Nanobody interface design against a ribonuclease P protein

A binder at this site must satisfy several kinds of chemistry at once: arginines that need charged or polar partners, leucine and proline surfaces that favor burial, and loops with exposed backbone groups. The target is the protein component of ribonuclease P from Actinomycetota, and the binder is a nanobody. Every structure and outcome here comes from prediction, with nothing measured experimentally.

Target sequence: MLPARHRLRAAKDFTTTTRAGARRSRGCVVVSGYLPAGATGPARVGLAIGKPVGNSVKRHAVSRRIRGVMASLVTDLPDGSLWVVRGLPGAAESATLAEDLRSAVAAVRGAL

Starting nanobody: EVQLVESGGGLVQAGGSLRLSCVASGISVEINALAWYRQPPGNERDWVATIHEDARHYADSVKGRFTVSRDNAKNTLYLQMNSLEPEDTATYYCWDDDNKIWGQGTLVTVSS

Modelled complex:
Amino acid sequence: MLPARHRLRAAKDFTTTTRAGARRSRGCVVVSGYLPAGATGPARVGLAIGKPVGNSVKRHAVSRRIRGVMASLVTDLPDGSLWVVRGLPGAAESATLAEDLRSAVAAVRGAL
Amino acid sequence: EVQLVESGGGLVQAGGSLRLSCVASGISVEINALAWYRQPPGNERDWVATIHEDARHYADSVKGRFTVSRDNAKNTLYLQMNSLEPEDTATYYCWDDDNKIWGQGTLVTVSS
């Protein structure tokens, strides 16, 4: 579970992170990360899981898997950083989703 | 204007091979996250394969038989389909996940 203090909510923050941030993909996930100058507070994570991933049952399942992984990583991410995890077609069927997500986050963190 | 145009469909005997093409304009096949889907007669559209950067990911039903690739110079996405089975009969669609655009589709019929 990803606590509320670690959730990215504002639409503008999603856009800023995906446009200005470092971006890396692994398998069926794309991770964007952005560290605004002077930012404080906990790292925040948002999800972009759309209809190409599948029906609502599949999208919810993918979201739960991604939030579970991110909950284990988020305290190690830089304070003030913003993160967006996008699910690509095939995410619901991926047996390696968790490993791919961890690898993508590490790669983005290294680029910050 | 973003356009995706599929071609290469046709009638083929079981065990045969086809290569589908998806010629893109208004985007870069090198940069965008792209996928193949298929819609069997009377059924919903199913995900087949995804390509993004170095990543290739396949539905279990096609692993080992289908290969997704691209030619950056021709701005074209390919699906090489080997060892075709009657259940592979479908209209095949190219999908651009960045712009959320479908192609018009190309029909593949696999006869026994």

Numbering is sequential along each chain rather than by an antibody scheme. Each step mutates the parent, meaning the best design so far, and is compared with it. Mutated residues always belong to the nanobody.

The first step is Asp97→Met in CDR3. The aspartate forms a salt bridge and a backbone hydrogen bond with target Arg86 and rests against Pro89. The modelled interface deteriorates sharply, and no reliable pose emerges. Methionine cannot pair with arginine's charge, which is the likely cost.

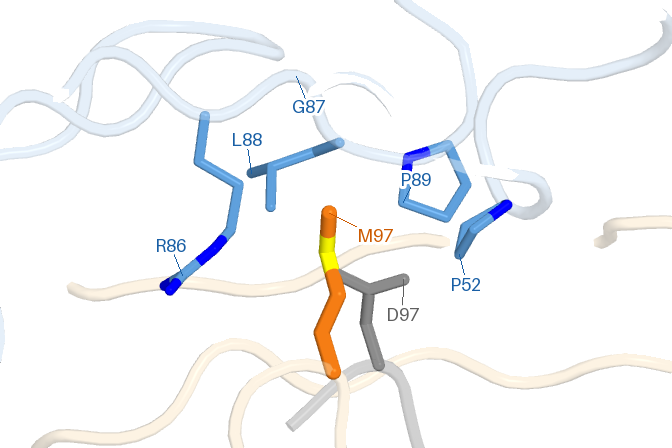
Asp97→Met near target Arg86 and Pro89, with the old side chain gray, the new one orange and target residues blue. The close-ups each come from a single predicted structure, whose polar contacts are dashed; the discussion ignores those that don't recur across predictions.

His52→Gln alters a CDR2 residue that hydrogen-bonds to target Ser25 and lies against Leu88. The result is a large deterioration, with no dependable placement of the nanobody. Glutamine can still hydrogen-bond, so the missing feature may be a flat ring against the leucine.

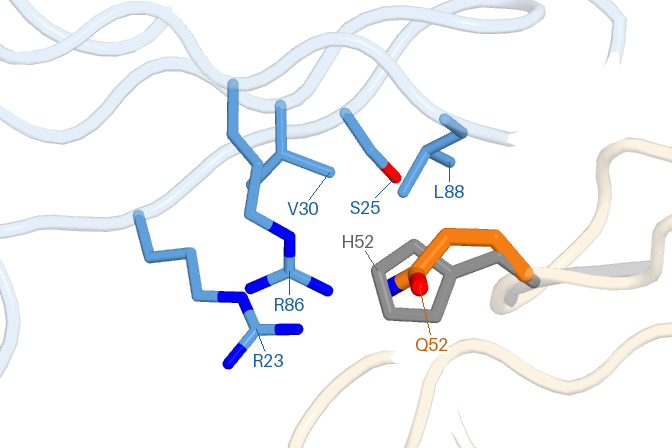
His52→Gln near target Ser25 and Leu88.

Ala33→Leu/Asp98→Pro changes a CDR1 contact with target Leu88 and a CDR3 residue that salt-bridges Arg23 and Arg86. The modelled interface deteriorates badly and its geometry becomes uncertain. Leucine may crowd the contact, while proline removes a charge and constrains the loop; either could be responsible.

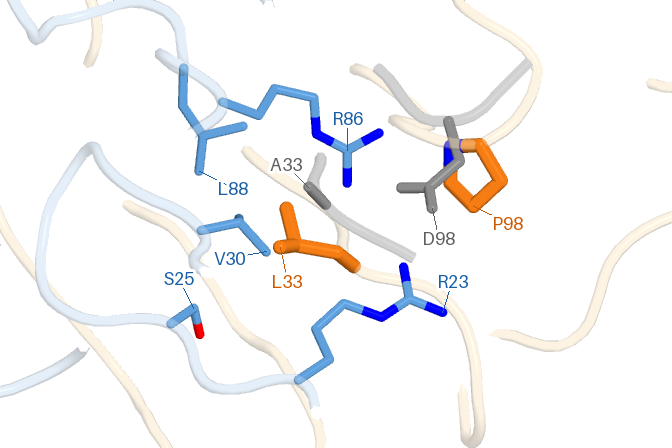
Ala33→Leu/Asp98→Pro near target Arg23, Arg86 and Leu88.

Asp97→Trp returns to the partner of target Arg86. A steep deterioration follows, without a trustworthy pose. Stacking on arginine is possible for tryptophan, but apparently does not replace the compact ion pair here.

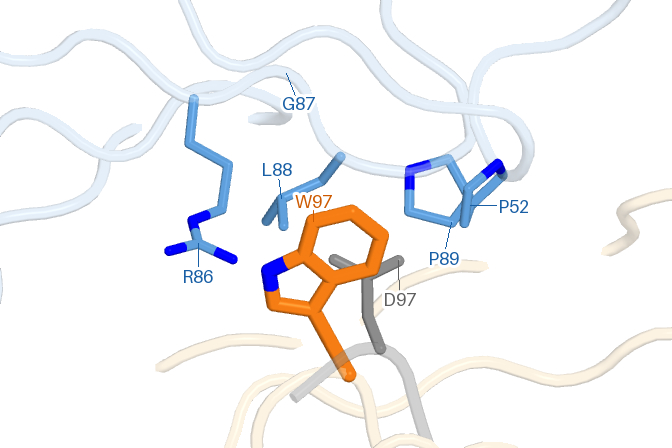
Asp97→Trp near target Arg86 and Pro89.

His52→Met/Asp97→Trp replaces both the hydrogen-bond partner of target Ser25 and the acid at Arg86. Again the modelled interface deteriorates greatly and cannot be placed with confidence. Trp97 does as much alone, so little is learned about Met52.

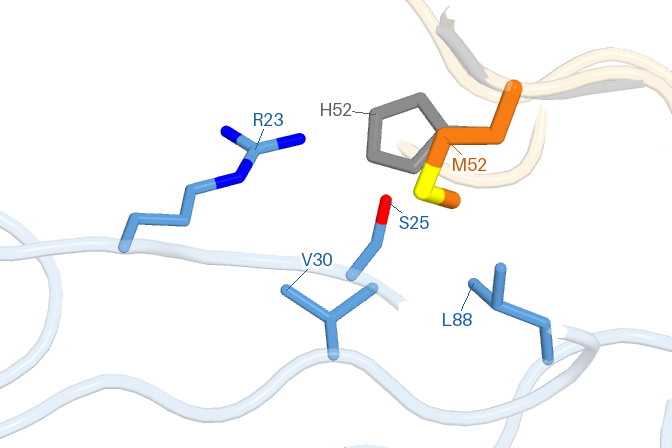
His52→Met, laid onto the parent's pose, near target Ser25 and Leu88.

His52→Tyr/Ala59→Leu combines the position touching target Ser25 and Leu88 with a CDR2 residue that has no stable contact. The modelled interface improves, and this becomes the parent. Tyr52 lies against target Ser25, Val30 and Leu88, while Leu59 stays out of contact. The histidine's hydrogen bond goes, as do the binder's Ala33 contact with target Leu88 and its Asp98 bridge to Arg23. Broader ring packing plausibly explains the gain, though Leu59 may contribute indirectly.

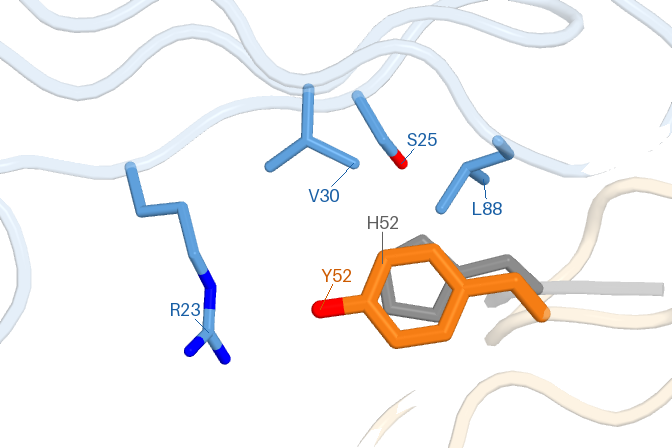
His52→Tyr near target Ser25, Val30 and Leu88.

Thr50→Asn/Tyr52→Ile alters a CDR2 hydrogen bond to the backbone of target Pro89 and the ring covering Ser25, Val30 and Leu88. The deterioration is large, leaving no credible pose. Asparagine has a different reach from threonine, and isoleucine has no flat face, but their effects cannot be separated.

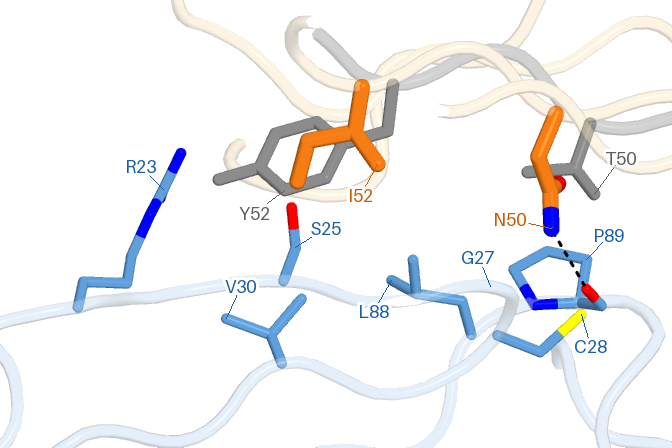
Thr50→Asn/Tyr52→Ile near target Ser25, Leu88 and Pro89.

Thr50→Ile/Glu53→Tyr/Asp97→Tyr replaces the polar partners of the target's Pro89 backbone, Ser25 and Arg86, respectively. The modelled interface deteriorates severely, with no settled arrangement. Losing the acid at 97 could suffice, judging by the earlier single mutations.

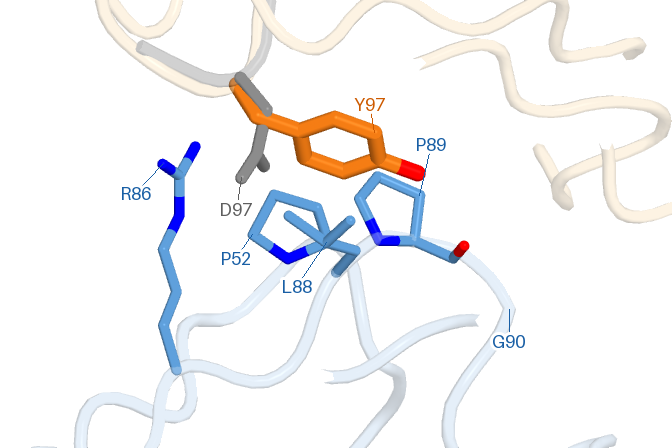
Asp97→Tyr, laid onto the parent's pose, near target Arg86 and Pro89.

Ala55→Phe/Asp98→Tyr/Lys100→Glu changes a CDR2 alanine that grazes target Gly27, an acid bridging Arg86, and a CDR3 lysine with no persistent contact. This improves the modelled interface, and all three are carried forward. Phe55 covers target Gly27 and Cys28, Tyr98 only brushes Arg23, and Glu100 takes over a salt bridge to Arg86.

Elsewhere, binder Tyr52 leaves target Val30 to touch Gly27 and hydrogen-bond to its backbone. Binder His57 gains a hydrogen bond to the target's Gly90 backbone, and binder Glu53 loses its bond to Ser25. Fuller loop coverage and the charge reversal, at a position that began close to target Arg86, may both help, but neither is tested alone.

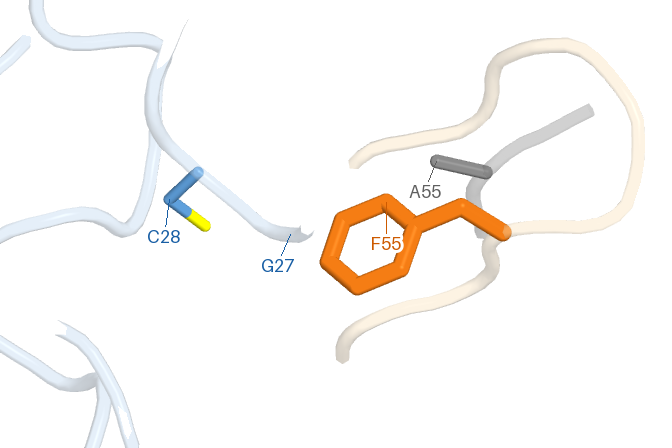
Ala55→Phe near target Gly27 and Cys28.

Ala33→Met/His57→Leu alters a marginal contact with target Leu88 and a CDR2 histidine that touches Cys28, Gly90 and Glu93 and bonds to the Gly90 backbone. The modelled interface deteriorates heavily, and no reliable pose remains. Leucine cannot supply that hydrogen bond, and methionine may be too large for position 33.

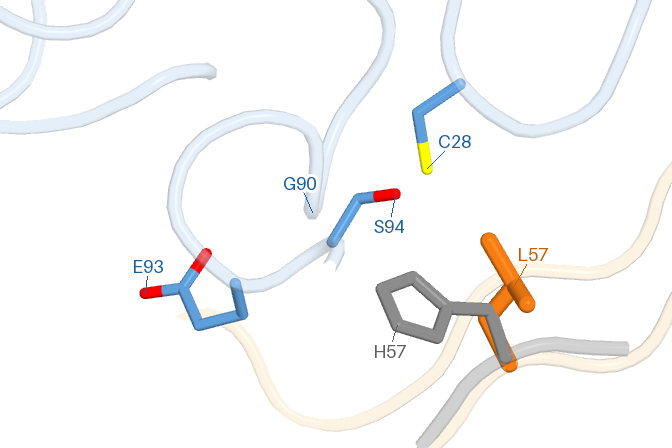
His57→Leu, laid onto the parent's pose, near target Cys28, Gly90 and Glu93.

Phe55→Tyr adds a hydroxyl to the ring over target Gly27 and Cys28. A large deterioration results, with the pose unresolved. The hydroxyl might lack room or a partner, but the contacts do not explain so strong an effect.

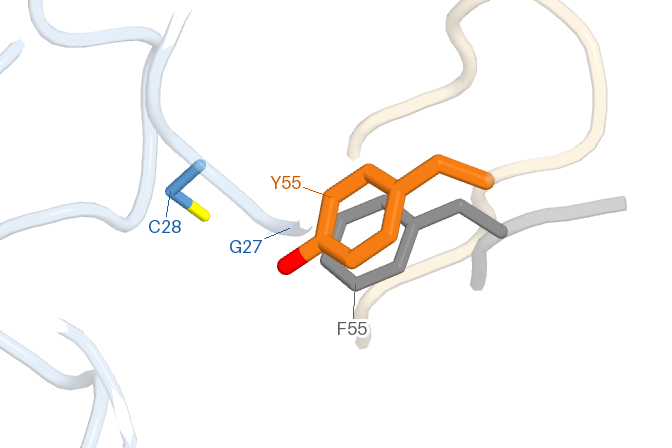
Phe55→Tyr near target Gly27 and Cys28.

Thr50→Tyr changes the residue bonded to the backbone of target Pro89. The modelled interface deteriorates drastically and yields no convincing pose. Tyrosine carries its hydroxyl much farther out, so it probably cannot keep that bond or fit the space.

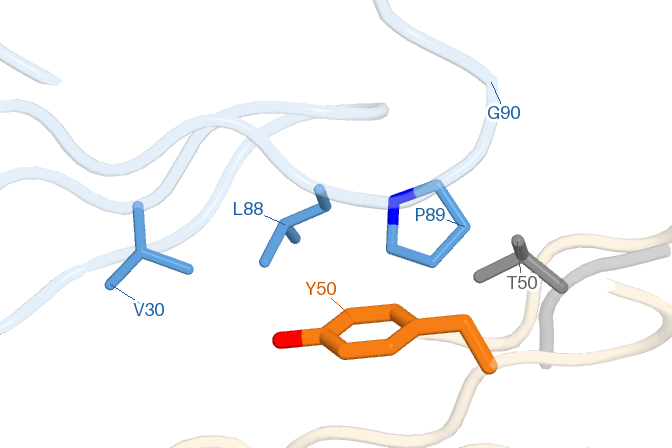
Thr50→Tyr near target Leu88, Pro89 and Gly90.

Val29→Ile adds a carbon to a CDR1 residue with no lasting target contact. The modelled interface improves, making this the parent. Ile29 also stays clear of the target, while binder Ala33 regains contact with target Leu88 and binder Asp97 loses its contact with that leucine. A shift in CDR1 packing is conceivable, though the contacts give no clear cause.

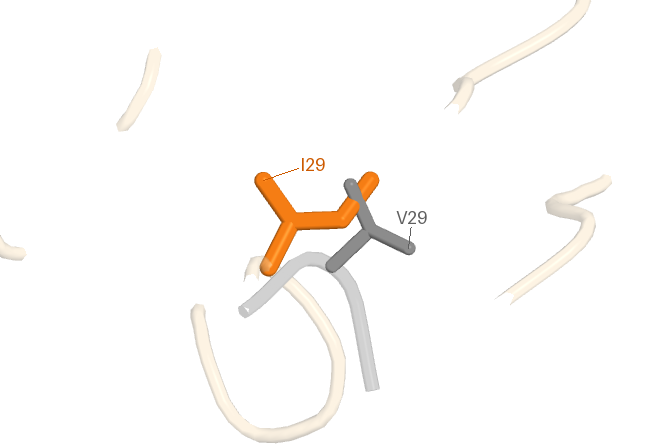
Val29→Ile, with no target residue close enough to be drawn.

Phe55→Leu swaps the ring on target Gly27 and Cys28 for a branched hydrocarbon. The deterioration is severe, and the nanobody has no assured position. Since alanine served in earlier parents, a ring is not always required, but leucine may fit this loop poorly.

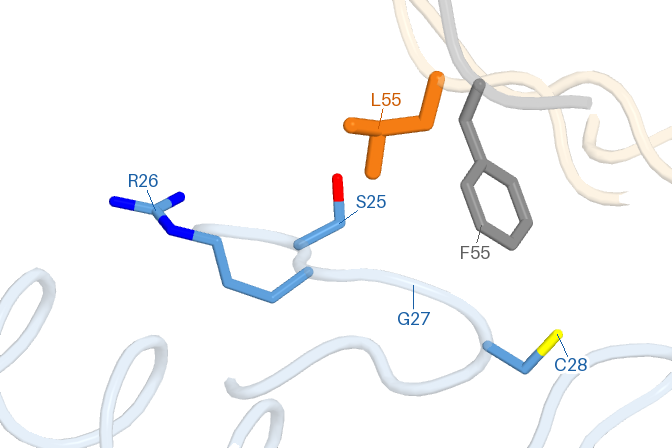
Phe55→Leu near target Arg26, Gly27 and Cys28.

Phe55→Thr/Tyr98→Phe changes the same loop contact along with a residue that skims target Arg23. The modelled interface deteriorates far below the parent's, without a dependable pose. Position 55 is the likelier cause given its sensitivity, although Phe98 is not tested separately.

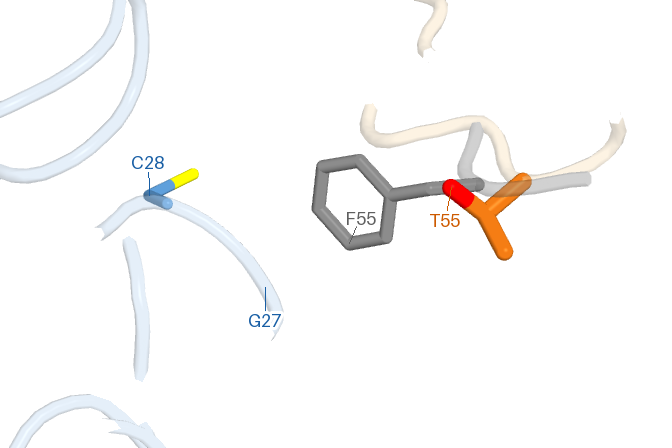
Phe55→Thr, laid onto the parent's pose, near target Gly27 and Cys28.

Ala35→Gly/Tyr52→Phe trims a CDR1 contact with target Pro89 and the tyrosine that touches Ser25, Gly27 and Leu88 and bonds to the Gly27 backbone. The modelled interface deteriorates sharply, and its pose is uncertain. Losing either the methyl against proline or the hydrogen-bonding hydroxyl could account for this.

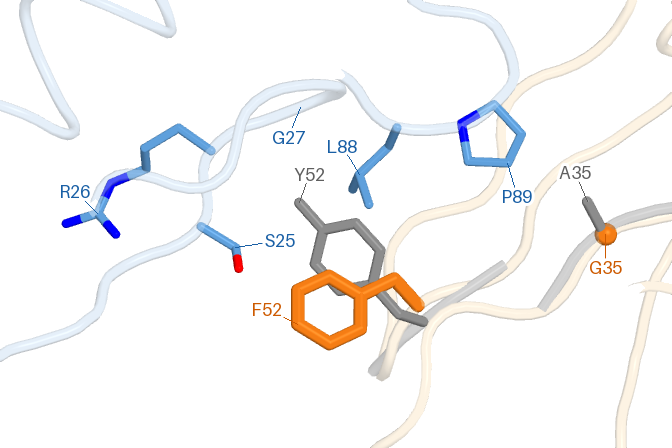
Ala35→Gly/Tyr52→Phe, laid onto the parent's pose, near target Gly27 and Pro89.

Tyr52→Arg/Asp97→Leu replaces the ring spanning target Ser25, Gly27 and Leu88 and the acid paired with Arg86. The deterioration is large, though a pose is still predicted. Arg52 keeps the Ser25 contact and the Gly27 backbone bond but loses Leu88. Leu97 touches target Arg86 and Leu88 without the salt bridge or backbone bond, and binder Trp95 gains contact with Pro89. The new packing apparently cannot repay those losses, and another positive charge may suit this arginine-rich surface poorly.

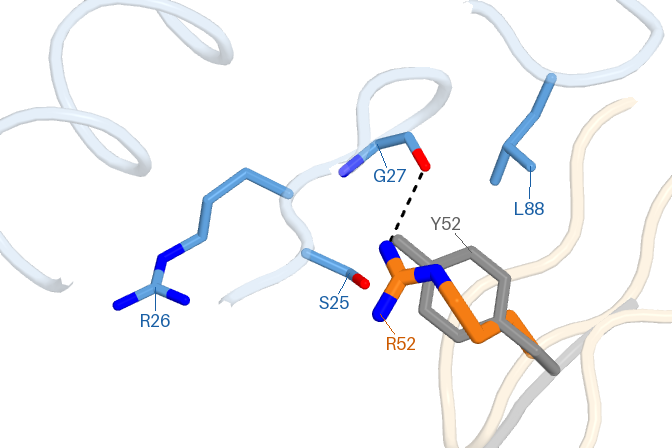
Tyr52→Arg near target Ser25, Gly27 and Leu88.

Thr50→Tyr/Tyr52→Trp/Asp97→Gln alters the hydrogen bonds to the target's Pro89 and Gly27 backbones and a salt bridge to Arg86. The modelled interface deteriorates greatly, with no credible arrangement. Tyr50 is already damaging alone and glutamine lacks the charge, so Trp52 cannot be judged.

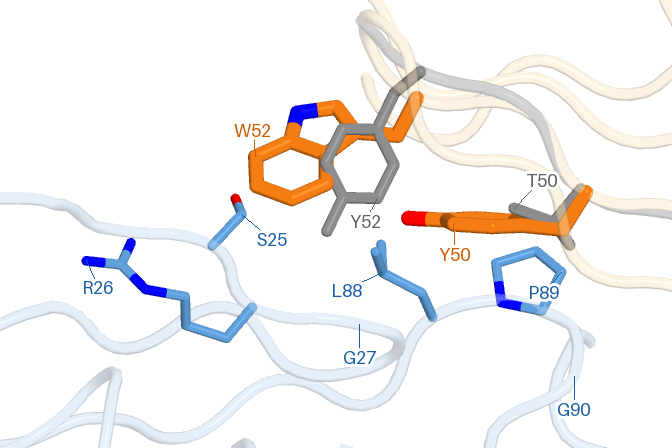
Thr50→Tyr/Tyr52→Trp, laid onto the parent's pose, near target Gly27, Leu88 and Pro89.

Tyr52→Asp/Asp97→Met/Tyr98→Asn changes the ring at target Ser25, Gly27 and Leu88, the acid at Arg86, and a faint contact with Arg23. The modelled interface deteriorates steeply and gives no reliable pose. Met97 alone had that effect earlier, and removing the ring probably adds to it.

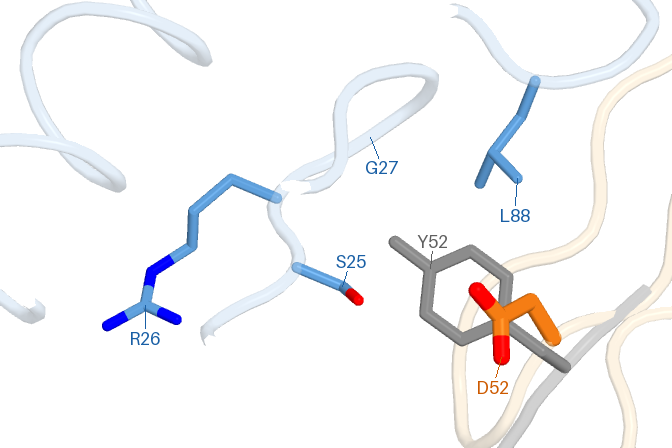
Tyr52→Asp, laid onto the parent's pose, near target Ser25, Gly27 and Leu88.

The best design is the parent obtained with Val29→Ile. It carries Val29→Ile/His52→Tyr/Ala55→Phe/Ala59→Leu/Asp98→Tyr/Lys100→Glu, and its modelled interface is confidently placed and much improved over the start.

Final nanobody: EVQLVESGGGLVQAGGSLRLSCVASGISIEINALAWYRQPPGNERDWVATIYEDFRHYLDSVKGRFTVSRDNAKNTLYLQMNSLEPEDTATYYCWDDYNEIWGQGTLVTVSS

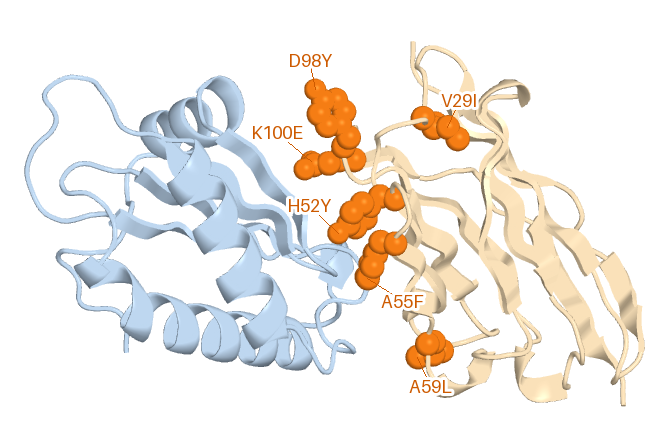
The final complex, with the target pale blue, the binder pale orange and side chains that differ from the start as orange spheres.

The predictions favor negative charge at target Arg86, supplied by binder Asp97 and Glu100; the acid at 98 is dispensable when Glu100 is present. Along the target's Ser25 to Cys28 stretch, they favor a hydrogen-bonding ring at binder position 52, best seen as tyrosine, and phenylalanine at 55. Around target Leu88 to Gly90, the preferred binder keeps small alanines at 33 and 35, with Thr50 and His57 bonding to backbone. Binder Tyr37, Trp47 and Trp95 complete the packing around target Pro52 and Pro89, but are never varied. Ile29 helps without touching the target.

The predictions argue against neutral replacements for Asp97, glutamine at 52, tyrosine at 50, and tyrosine or leucine in place of Phe55. Enlarging Ala33, trimming Ala35 and replacing His57 also look unfavorable, though that evidence comes only from combined mutations.